# Mutating a minibinder against a bacterial rhodanese domain-containing protein

The surface this binder covers on its target, a bacterial rhodanese domain-containing protein, is built from a strand running into a proline-bearing loop and the helices beside it. Prolines, a phenylalanine and aliphatic side chains make its middle hydrophobic, while acidic and amide side chains line the rim.

Target sequence: MSLKNITPEQAKQILESDGTAVYIDVRTEPEFVNGHVPKAVNIPVVWPDPATRQMKPNPDFVNVVSAHFSKGKRIIVGCQAGGRSQFAAELLTQDGFEDVSNMQGGFGGARDPMGRVIAPGWSQLGFPVEMESPPDRSYASLQKNVG

Starting binder, 66 residues: NELEEILRELEELLENNGGFSRKEMVAEFLRFAKAYRKTRSPKDEEIRKEIIEILREEFEEMGVFD

Predicted structure:
């Protein structure tokens, strides 16, 4: 199965029309609580090391996803701009997830070094935004089922 | 053990060409993630830290954290 890249418009259409699809927000917990795609679950693929403040990959990412979703689940992954979620999509696809799409532009939009928008993001397009971290969709809750 | 094998392979890749392809990095990280929780010795913890640091540096160069 090859990885698919989709636009936020396509992601919105899928999420509104297919109640079995899930959006996985792979951003950090603080980013998630400050605004995310409605009904998203938060499973960070990278986060800052509290001791060094350097970003590091989350070695539990695939295990947490696998604990909650079958390999046949329709999954859309997204981050802030698209880079972290591209990595997340590659990990899931290589682990055998059959229907994984990366949302290009992410939540906030992809920009060049000059700050110009290269690919618009979910929030930039004015789509609905949910705030805070609902208890059943937070990473703290989701990681509890990983042995 | 498998963590030691993963570390050795990563060190060889760094020595032979100073880097990894993106496909190699995804494969090595997934292998590490599957081995990550299997061992609990203090030595295994140090090996995990070394592996994570190598992977972190390569992911930064690839723009994964962007």
């Amino acid at each position: 199965m090859s990885l698919k890249n989709i636009t936020p418009e396509q992601a919105k259409q899928i999420l509104e029309s297919d109640g079995t699809a899930v959006y996985i927000d792979v951003r950090t917990e603080p980013e998630f609580v400050n605004g995310h795609v409605p009904k998203a679950v938060n499973i960070p693929v990278v986060w800052p090391d509290p001791a060094t403040r350097q970003m590091k990959p989350n070695p539990d990412f695939v295990n947490v996803v696998s604990a909650h979703f079958s390999k046949g689940k329709r999954i859309i992954v997204g981050c802030q701009a698209g880079g972290r979620s591209q990595f997340a999509a590659e990990l899931l696809t290589q682990d055998g997830f059959e229907d994984v799409s990366n949302m290009q532009g992410g939540f906030g939009g992809a920009r060049d070094p000059m700050g110009r928008v290269i690919a618009p993001g979910w929030s930039q397009l004015g789509f609905p935004v949910e705030m805070e971290s609902p208890p059943d969709r937070s990473y703290a809750s989701l990681q509890k089922n990983v042995g | 053990n498998e963590l030691e094998e993963i570390l050795r392979e990563l060190e060889e890749l760094l020595e032979n060409n100073g880097g990894f392809s993106r496909k190699e990095m995804v494969a090595e990280f997934l292998r590490f993630a599957k081995a990550y929780r299997k061992t609990r010795s203090p030595k295994d913890e140090e090996i995990r830290k070394e592996i994570i640091e190598i992977l972190r540096e390569e992911f930064e160069e690839m723009g994964v954290f962007d």

Every structure and binding outcome described here is computed, and none is measured.

The starting binder lays its second helix across this surface, with V26, F29 and L30 on the hydrophobic middle and R22, K34 and R37 paired with the target's E90, D95 and D60, respectively. Its third helix and C-terminal tail cover the stretch around the target's P57 and reach across to F87. This design is the first running best.

## Variant 1: R22->F and E53->R

Compared with the running best, the binder carrying R22->F and E53->R shows essentially no change in predicted affinity. On helix 2, R22 gives up its salt bridge to the target's E90, and the phenylalanine lies against Q86, F87 and E90 instead. The binder's K23 also comes against that glutamate, and both K23 and A27 gain backbone hydrogen bonds to the target's Q94, which may offset the lost charge pair. On helix 3, E53 only grazes the target's Q54, and arginine finds no lasting partner. Neither mutation is kept.

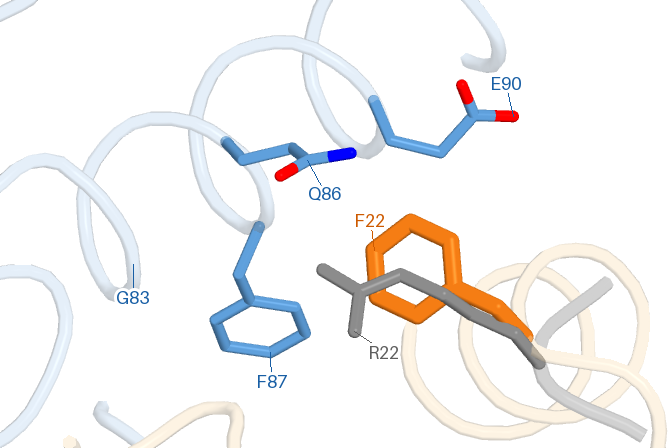
R22->F beside the target's G83, Q86, F87 and E90, with the old side chain gray, the new one orange and target residues blue. The close-ups each come from a single predicted structure, whose polar contacts are dashed; the text follows the consensus of the predictions, so the two can differ.

## Variant 2: L30->R and F32->W

Checked in silico, L30->R with F32->W looks like a downgrade. L30 rests against the target's V62, Q94 and D95; arginine leaves V62, hydrogen bonds to the Q94 backbone and pairs with D95. Tryptophan at binder position 32 touches the target's P57 as well as P59. Meanwhile, the binder's K34 and R37 lose their salt bridges and F29 comes off the target's P59, suggesting that the larger side chains unsettle helix 2. The starting design stays.

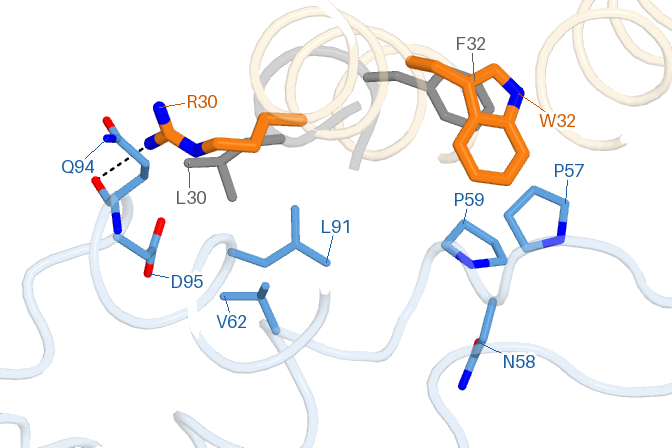
L30->R and F32->W with the target's P57, P59, V62, Q94 and D95.

## Variant 3: A33->Y and R56->K

The binder bearing A33->Y and R56->K is predicted to stick far worse than the running best. Beforehand, A33 on helix 2 just brushes the target's P59 and N63, and R56 on helix 3 lies along the target's Q54 and M55. The variant cannot be placed reliably, so there are no new contacts to read. A tyrosine probably lacks room so near the target, though the lysine may contribute. Both are dropped.

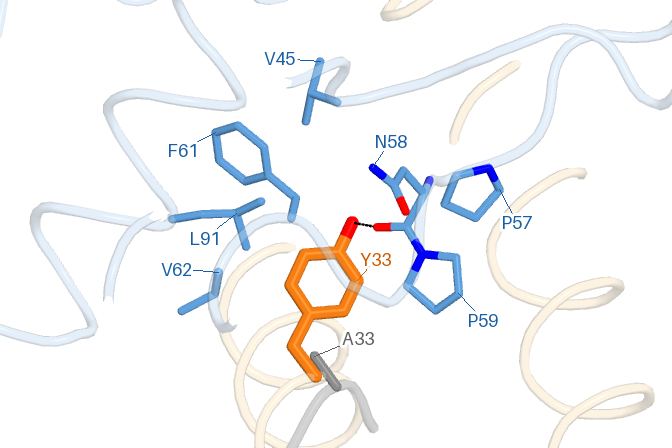
A33->Y among target residues including P57, P59, F61, V62 and L91.

## Variant 4: F29->D, R56->Q, V64->W and F65->E

Modelled against the target, the variant with F29->D, R56->Q, V64->W and F65->E suffers a large loss in affinity. The binder's F29 normally sits among the target's P57, P59, F87 and L91. In the tail, F65 covers the target's V46 and M55 through P57, while V64 touches the target's F87 and bonds backbone to backbone with R84. No convincing complex emerges. Burying carboxylates in place of two phenyl rings is a likely cause, but it cannot be separated from the bulkier residue at 64 or the shorter one at 56. Nothing carries forward.

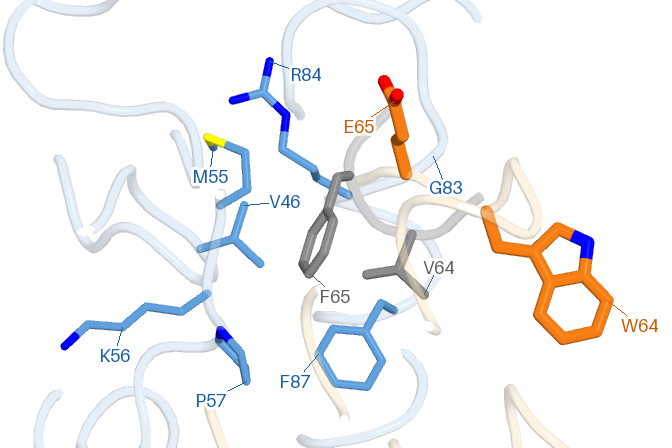
V64->W and F65->E laid onto the earlier design's pose, near the target's V46, M55, P57, R84 and F87.

## Variant 5: A33->G and E45->L

Introducing A33->G and E45->L increases the binder's predicted affinity. Where alanine barely reached the target, G33 makes a backbone hydrogen bond to the target's N63. The binder's F29 now touches the target's N58, and R37 reaches the target's V146 and bonds to its backbone. Removing the methyl group plausibly lets helix 2 settle closer. Position 45 on helix 3 has no persistent target contact before or after, although leucine could act through the binder's fold. This becomes the running best.

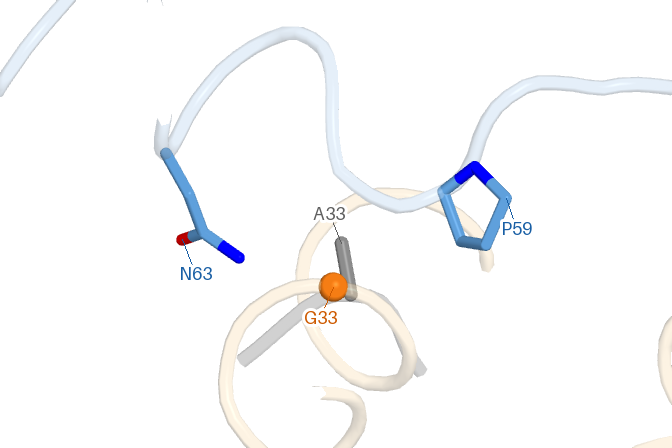
A33->G opposite the target's P59 and N63.

## Variant 6: G33->N and L55->K

Relative to the running best, the binder carrying G33->N and L55->K shows a loss of predicted affinity. N33 keeps the bond to the target's N63, touches P59 and V62, and hydrogen bonds to the backbone of P59, F61 and V62. However, the binder's L30 loses the target's L91, and R37 loses its bond to the target's V146. Accommodating the asparagine may cost more than its hydrogen bonds return. Lysine at binder position 55 skims the target's P57 much as leucine did, though its charge could also matter. Neither is kept.

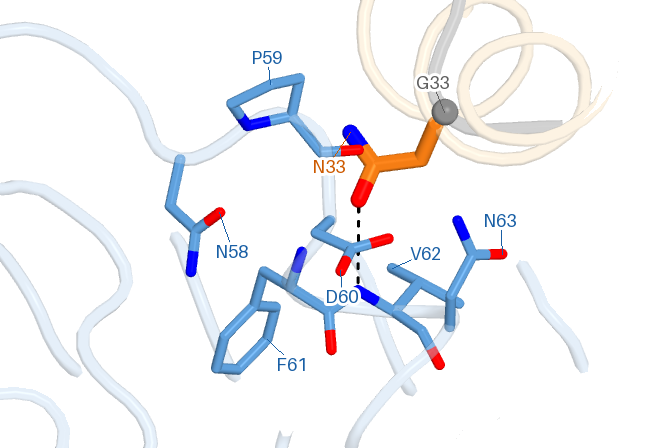
G33->N beside the target's segment from N58 to N63.

## Variant 7: R22->L and F59->T

In silico, R22->L with F59->T looks like a severe downgrade. Leucine cannot replace the salt bridge from R22 to the target's E90, and threonine is too small to span the target's V46, P57 and F87 as F59 does from helix 3. The prediction finds no dependable binding mode. Since variant 1 tolerates losing R22, suspicion falls mainly on the missing ring, though neither mutation is tested alone. The running best stands.

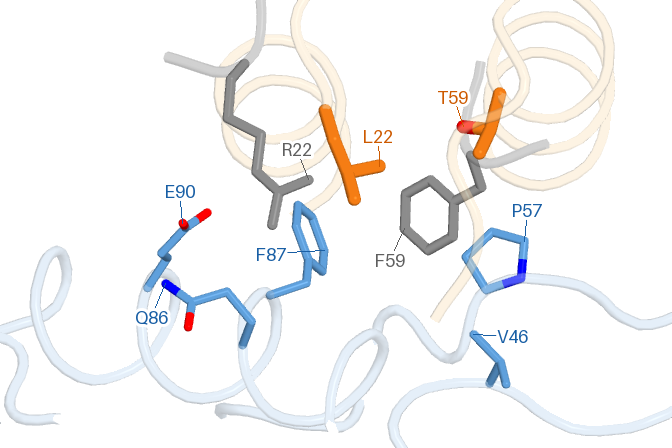
R22->L and F59->T laid onto the earlier design's pose, with the target's V46, P57, Q86, F87 and E90.

## Variant 8: F65->I and D66->H

With F65->I and D66->H, the binder is expected to stick about as well as the running best. Isoleucine retains the target's V46 and M55 but lets go of K56, while the binder's V64 gains contact with the target's R84. The terminal D66 only brushes the target's A81, G83 and R84, and histidine holds nothing steadily. Position 65 apparently does not need an aromatic ring. The pair is not adopted.

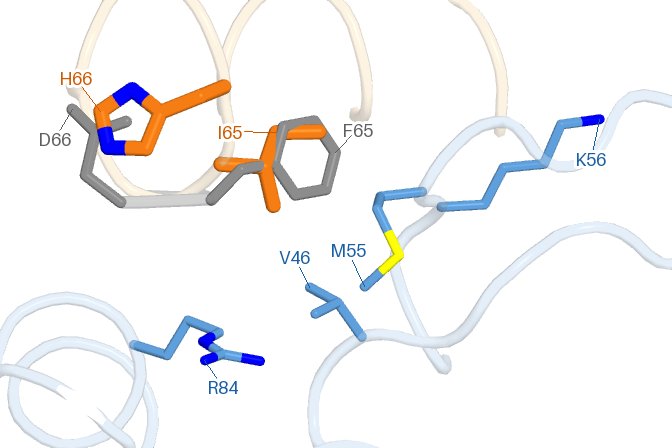
F65->I and D66->H near the target's V46, M55, K56 and R84.

## Variant 9: F29->M, G33->L, R37->Y and D66->L

The variant combining F29->M, G33->L, R37->Y and D66->L comes out with a large loss in computed affinity. It has no trustworthy placement, so only the old contacts can guide us. Methionine replaces the ring at the centre of the hydrophobic patch, leucine adds bulk where G33 meets the target's N63, and tyrosine removes the charge that pairs R37 with the target's D60. Any of these could be responsible; the lightly engaged D66 seems a less likely culprit. All are discarded.

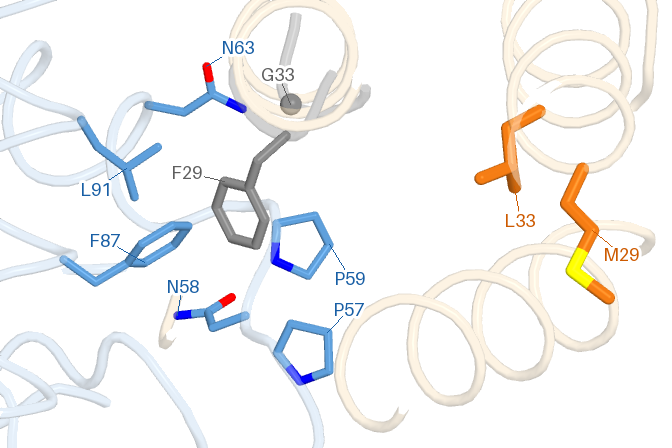
F29->M and G33->L laid onto the earlier design's pose, with the target's P57, N58, P59, N63, F87 and L91.

## Variant 10: R56->E and F65->L

Introducing R56->E and F65->L decreases predicted affinity. The binder's R56 runs along the target's strand from Q54 to P57, whereas glutamate reaches only Q54. Leucine at binder position 65 keeps the target's V46 but loses M55 and K56. Although the binder's L55 moves against the target's P57, the strand ends up less well covered, which probably explains the loss. The running best is unchanged.

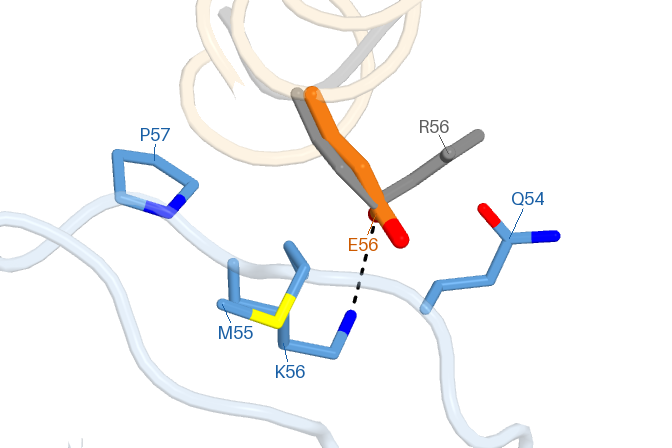
R56->E alongside the target's Q54, M55, K56 and P57.

## Variant 11: K34->R, L55->I, M62->Q and D66->N

Against the running best, the binder carrying K34->R, L55->I, M62->Q and D66->N shows a gain in predicted affinity. I55 rests on the target's P57, which leucine only skimmed, and the N66 backbone hydrogen bonds to the backbone of the target's G83 and R84, where aspartate hardly made contact. R34 loses the lysine's salt bridge to the target's D95 in this model, and binder position 62 has no steady target contact either way. Better proline packing and an anchored tail are plausible sources of the gain, but no mutation is isolated. All four enter the running best.

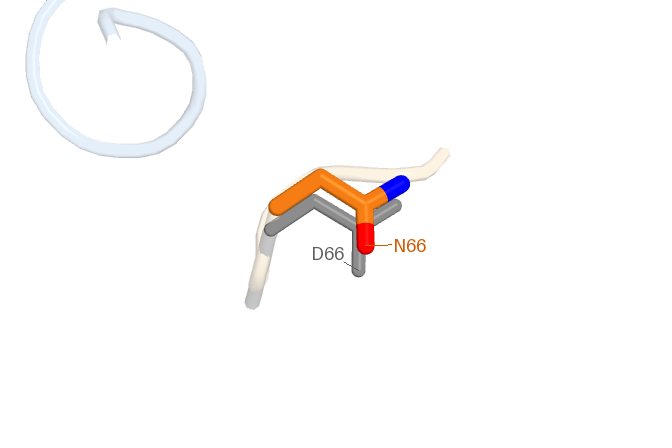
D66->N, with no target residue close enough to be drawn.

## Variant 12: M25->L and F65->L

Checked computationally, M25->L with F65->L looks like an upgrade. On helix 2, L25 touches the target's F87 as methionine did, and L65 covers the target's V46 and M55 as phenylalanine did, so the contacts do not explain the gain. F65->L also appears in the weaker variant 10, which hints that R56->E is the problem there, although the backgrounds differ. Both leucines carry forward into the running best.

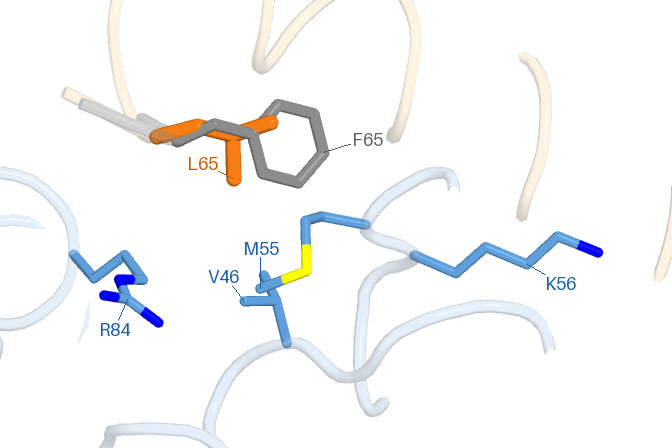
F65->L beside the target's V46, M55, K56 and R84.

## Variant 13: G33->F and Y36->S

The binder bearing G33->F and Y36->S is predicted to hold the target far less well than the running best. Phenylalanine puts a ring where the G33 backbone meets the target's N63, and serine removes the ring that Y36 lays on the target's P59 and D60. No credible complex is found. Crowding at position 33 would fit the earlier tyrosine and leucine variants, though each includes other mutations. Both changes are dropped.

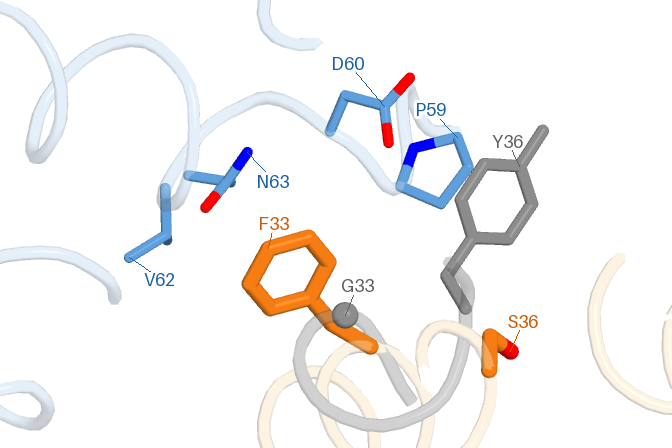
G33->F and Y36->S with the target's P59, D60, V62 and N63.

## Variant 14: F20->M and S21->T

Evaluated against the target, the F20->M and S21->T variant gives about the same computed affinity. Both positions lie in the loop before helix 2, and neither engages the target consistently, before or after. The binder's R56 slips off the target's P57 at no evident cost. The running best stays.

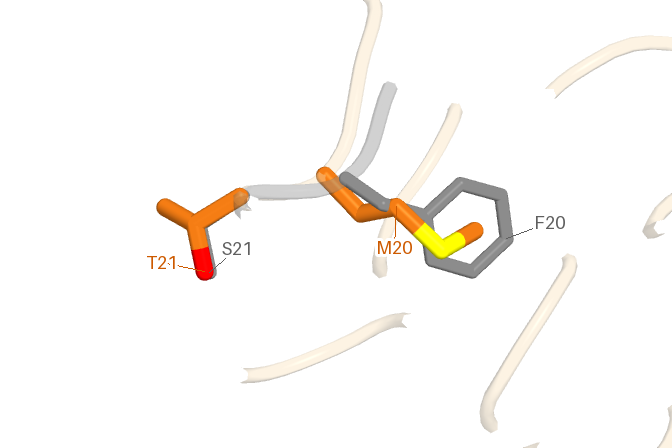
F20->M and S21->T, with no target residue near enough to show.

## Variant 15: S21->T and E50->Q

Introducing S21->T and E50->Q leaves predicted affinity about where it was. Neither loop position 21 nor position 50 on helix 3 makes a lasting target contact with either side chain, so these conservative mutations presumably have little to act on. Neither is retained.

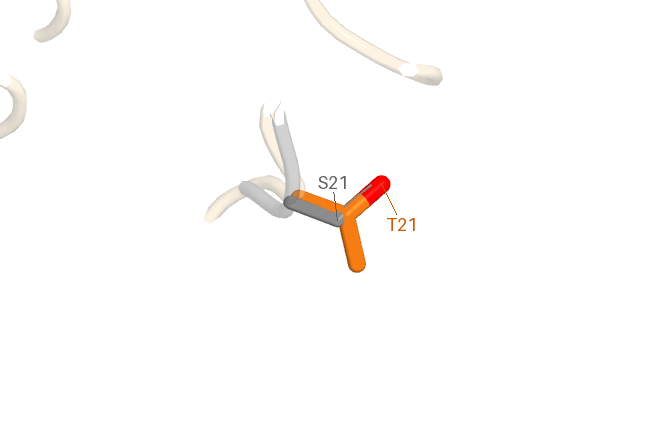
S21->T, with no target residue within drawing distance.

## Variant 16: F32->L and I55->V

In silico, F32->L with I55->V looks like a wash. The smaller side chains keep the same partners, L32 on the target's P59 and V55 on its P57. The binder's I52 also reaches the target's P59, and R37 bonds to the backbone of the target's Q143. Modest trimming seems tolerated while the prolines stay covered. The pair is not carried forward.

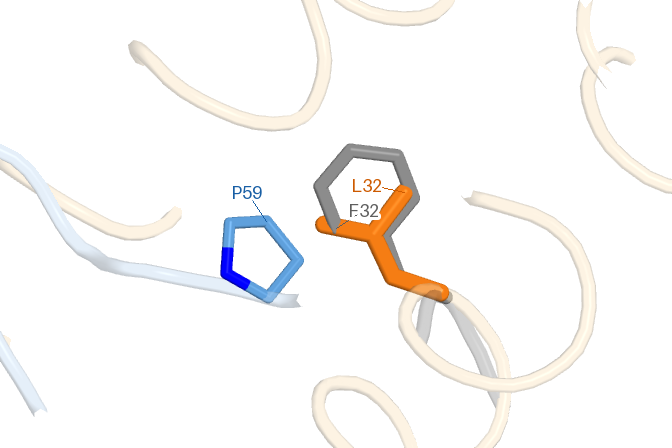
F32->L next to the target's P59.

## The final design and what the target wants

The best design overall is variant 12, predicted to bind far better than the start. It carries M25->L, A33->G, K34->R, E45->L, L55->I, M62->Q, F65->L and D66->N, and its interface is modelled with confidence.

Final sequence: NELEEILRELEELLENNGGFSRKELVAEFLRFGRAYRKTRSPKDLEIRKEIIEIIREEFEEQGVLN

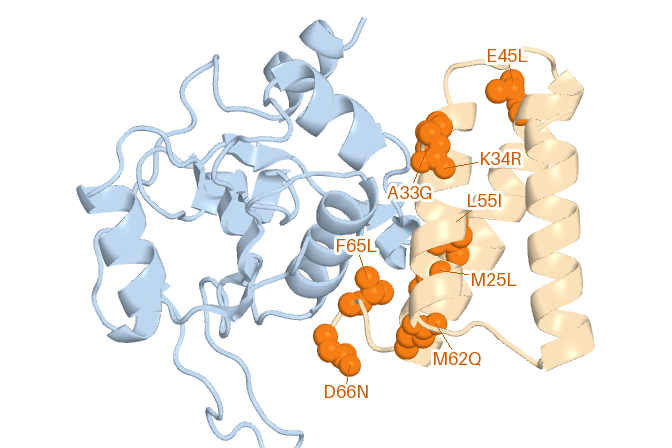
The final complex, with the target pale blue, the binder pale orange and side chains that differ from the start as orange spheres.

The predictions favor a continuous hydrophobic face over the target's P57, P59, F87 and L91. The binder's aromatic F29 and F59 form its centre, surrounded by aliphatic L25, V26, L30, I52 and I55, with F32 and Y36 covering the target's P59. Binder positions 32, 55 and 65 accept somewhat smaller hydrophobic residues. At position 33 the models prefer glycine, whose backbone bonds to the target's N63.

Around the rim, they favor basic side chains facing the target's acids. In the final model, the binder's R22, R34 and R37 pair with E90, D95 and D60, although the first two pairings appear dispensable in some variants. The long R56 side chain suits the target's strand around Q54 to P57. In the tail, L65 covers the target's V46 and M55, while the V64 and N66 backbones bond to the target's R84 and G83.

The predictions argue against bulk at binder position 33, giving up the rings at 29 or 59, putting charge at 29, 30 or 65, and shortening R56. Because those mutations all come in combinations, each warning is an inference. Extra hydrogen bonds are not enough by themselves: variants that add them while displacing neighbouring packing and polar contacts are predicted to bind worse.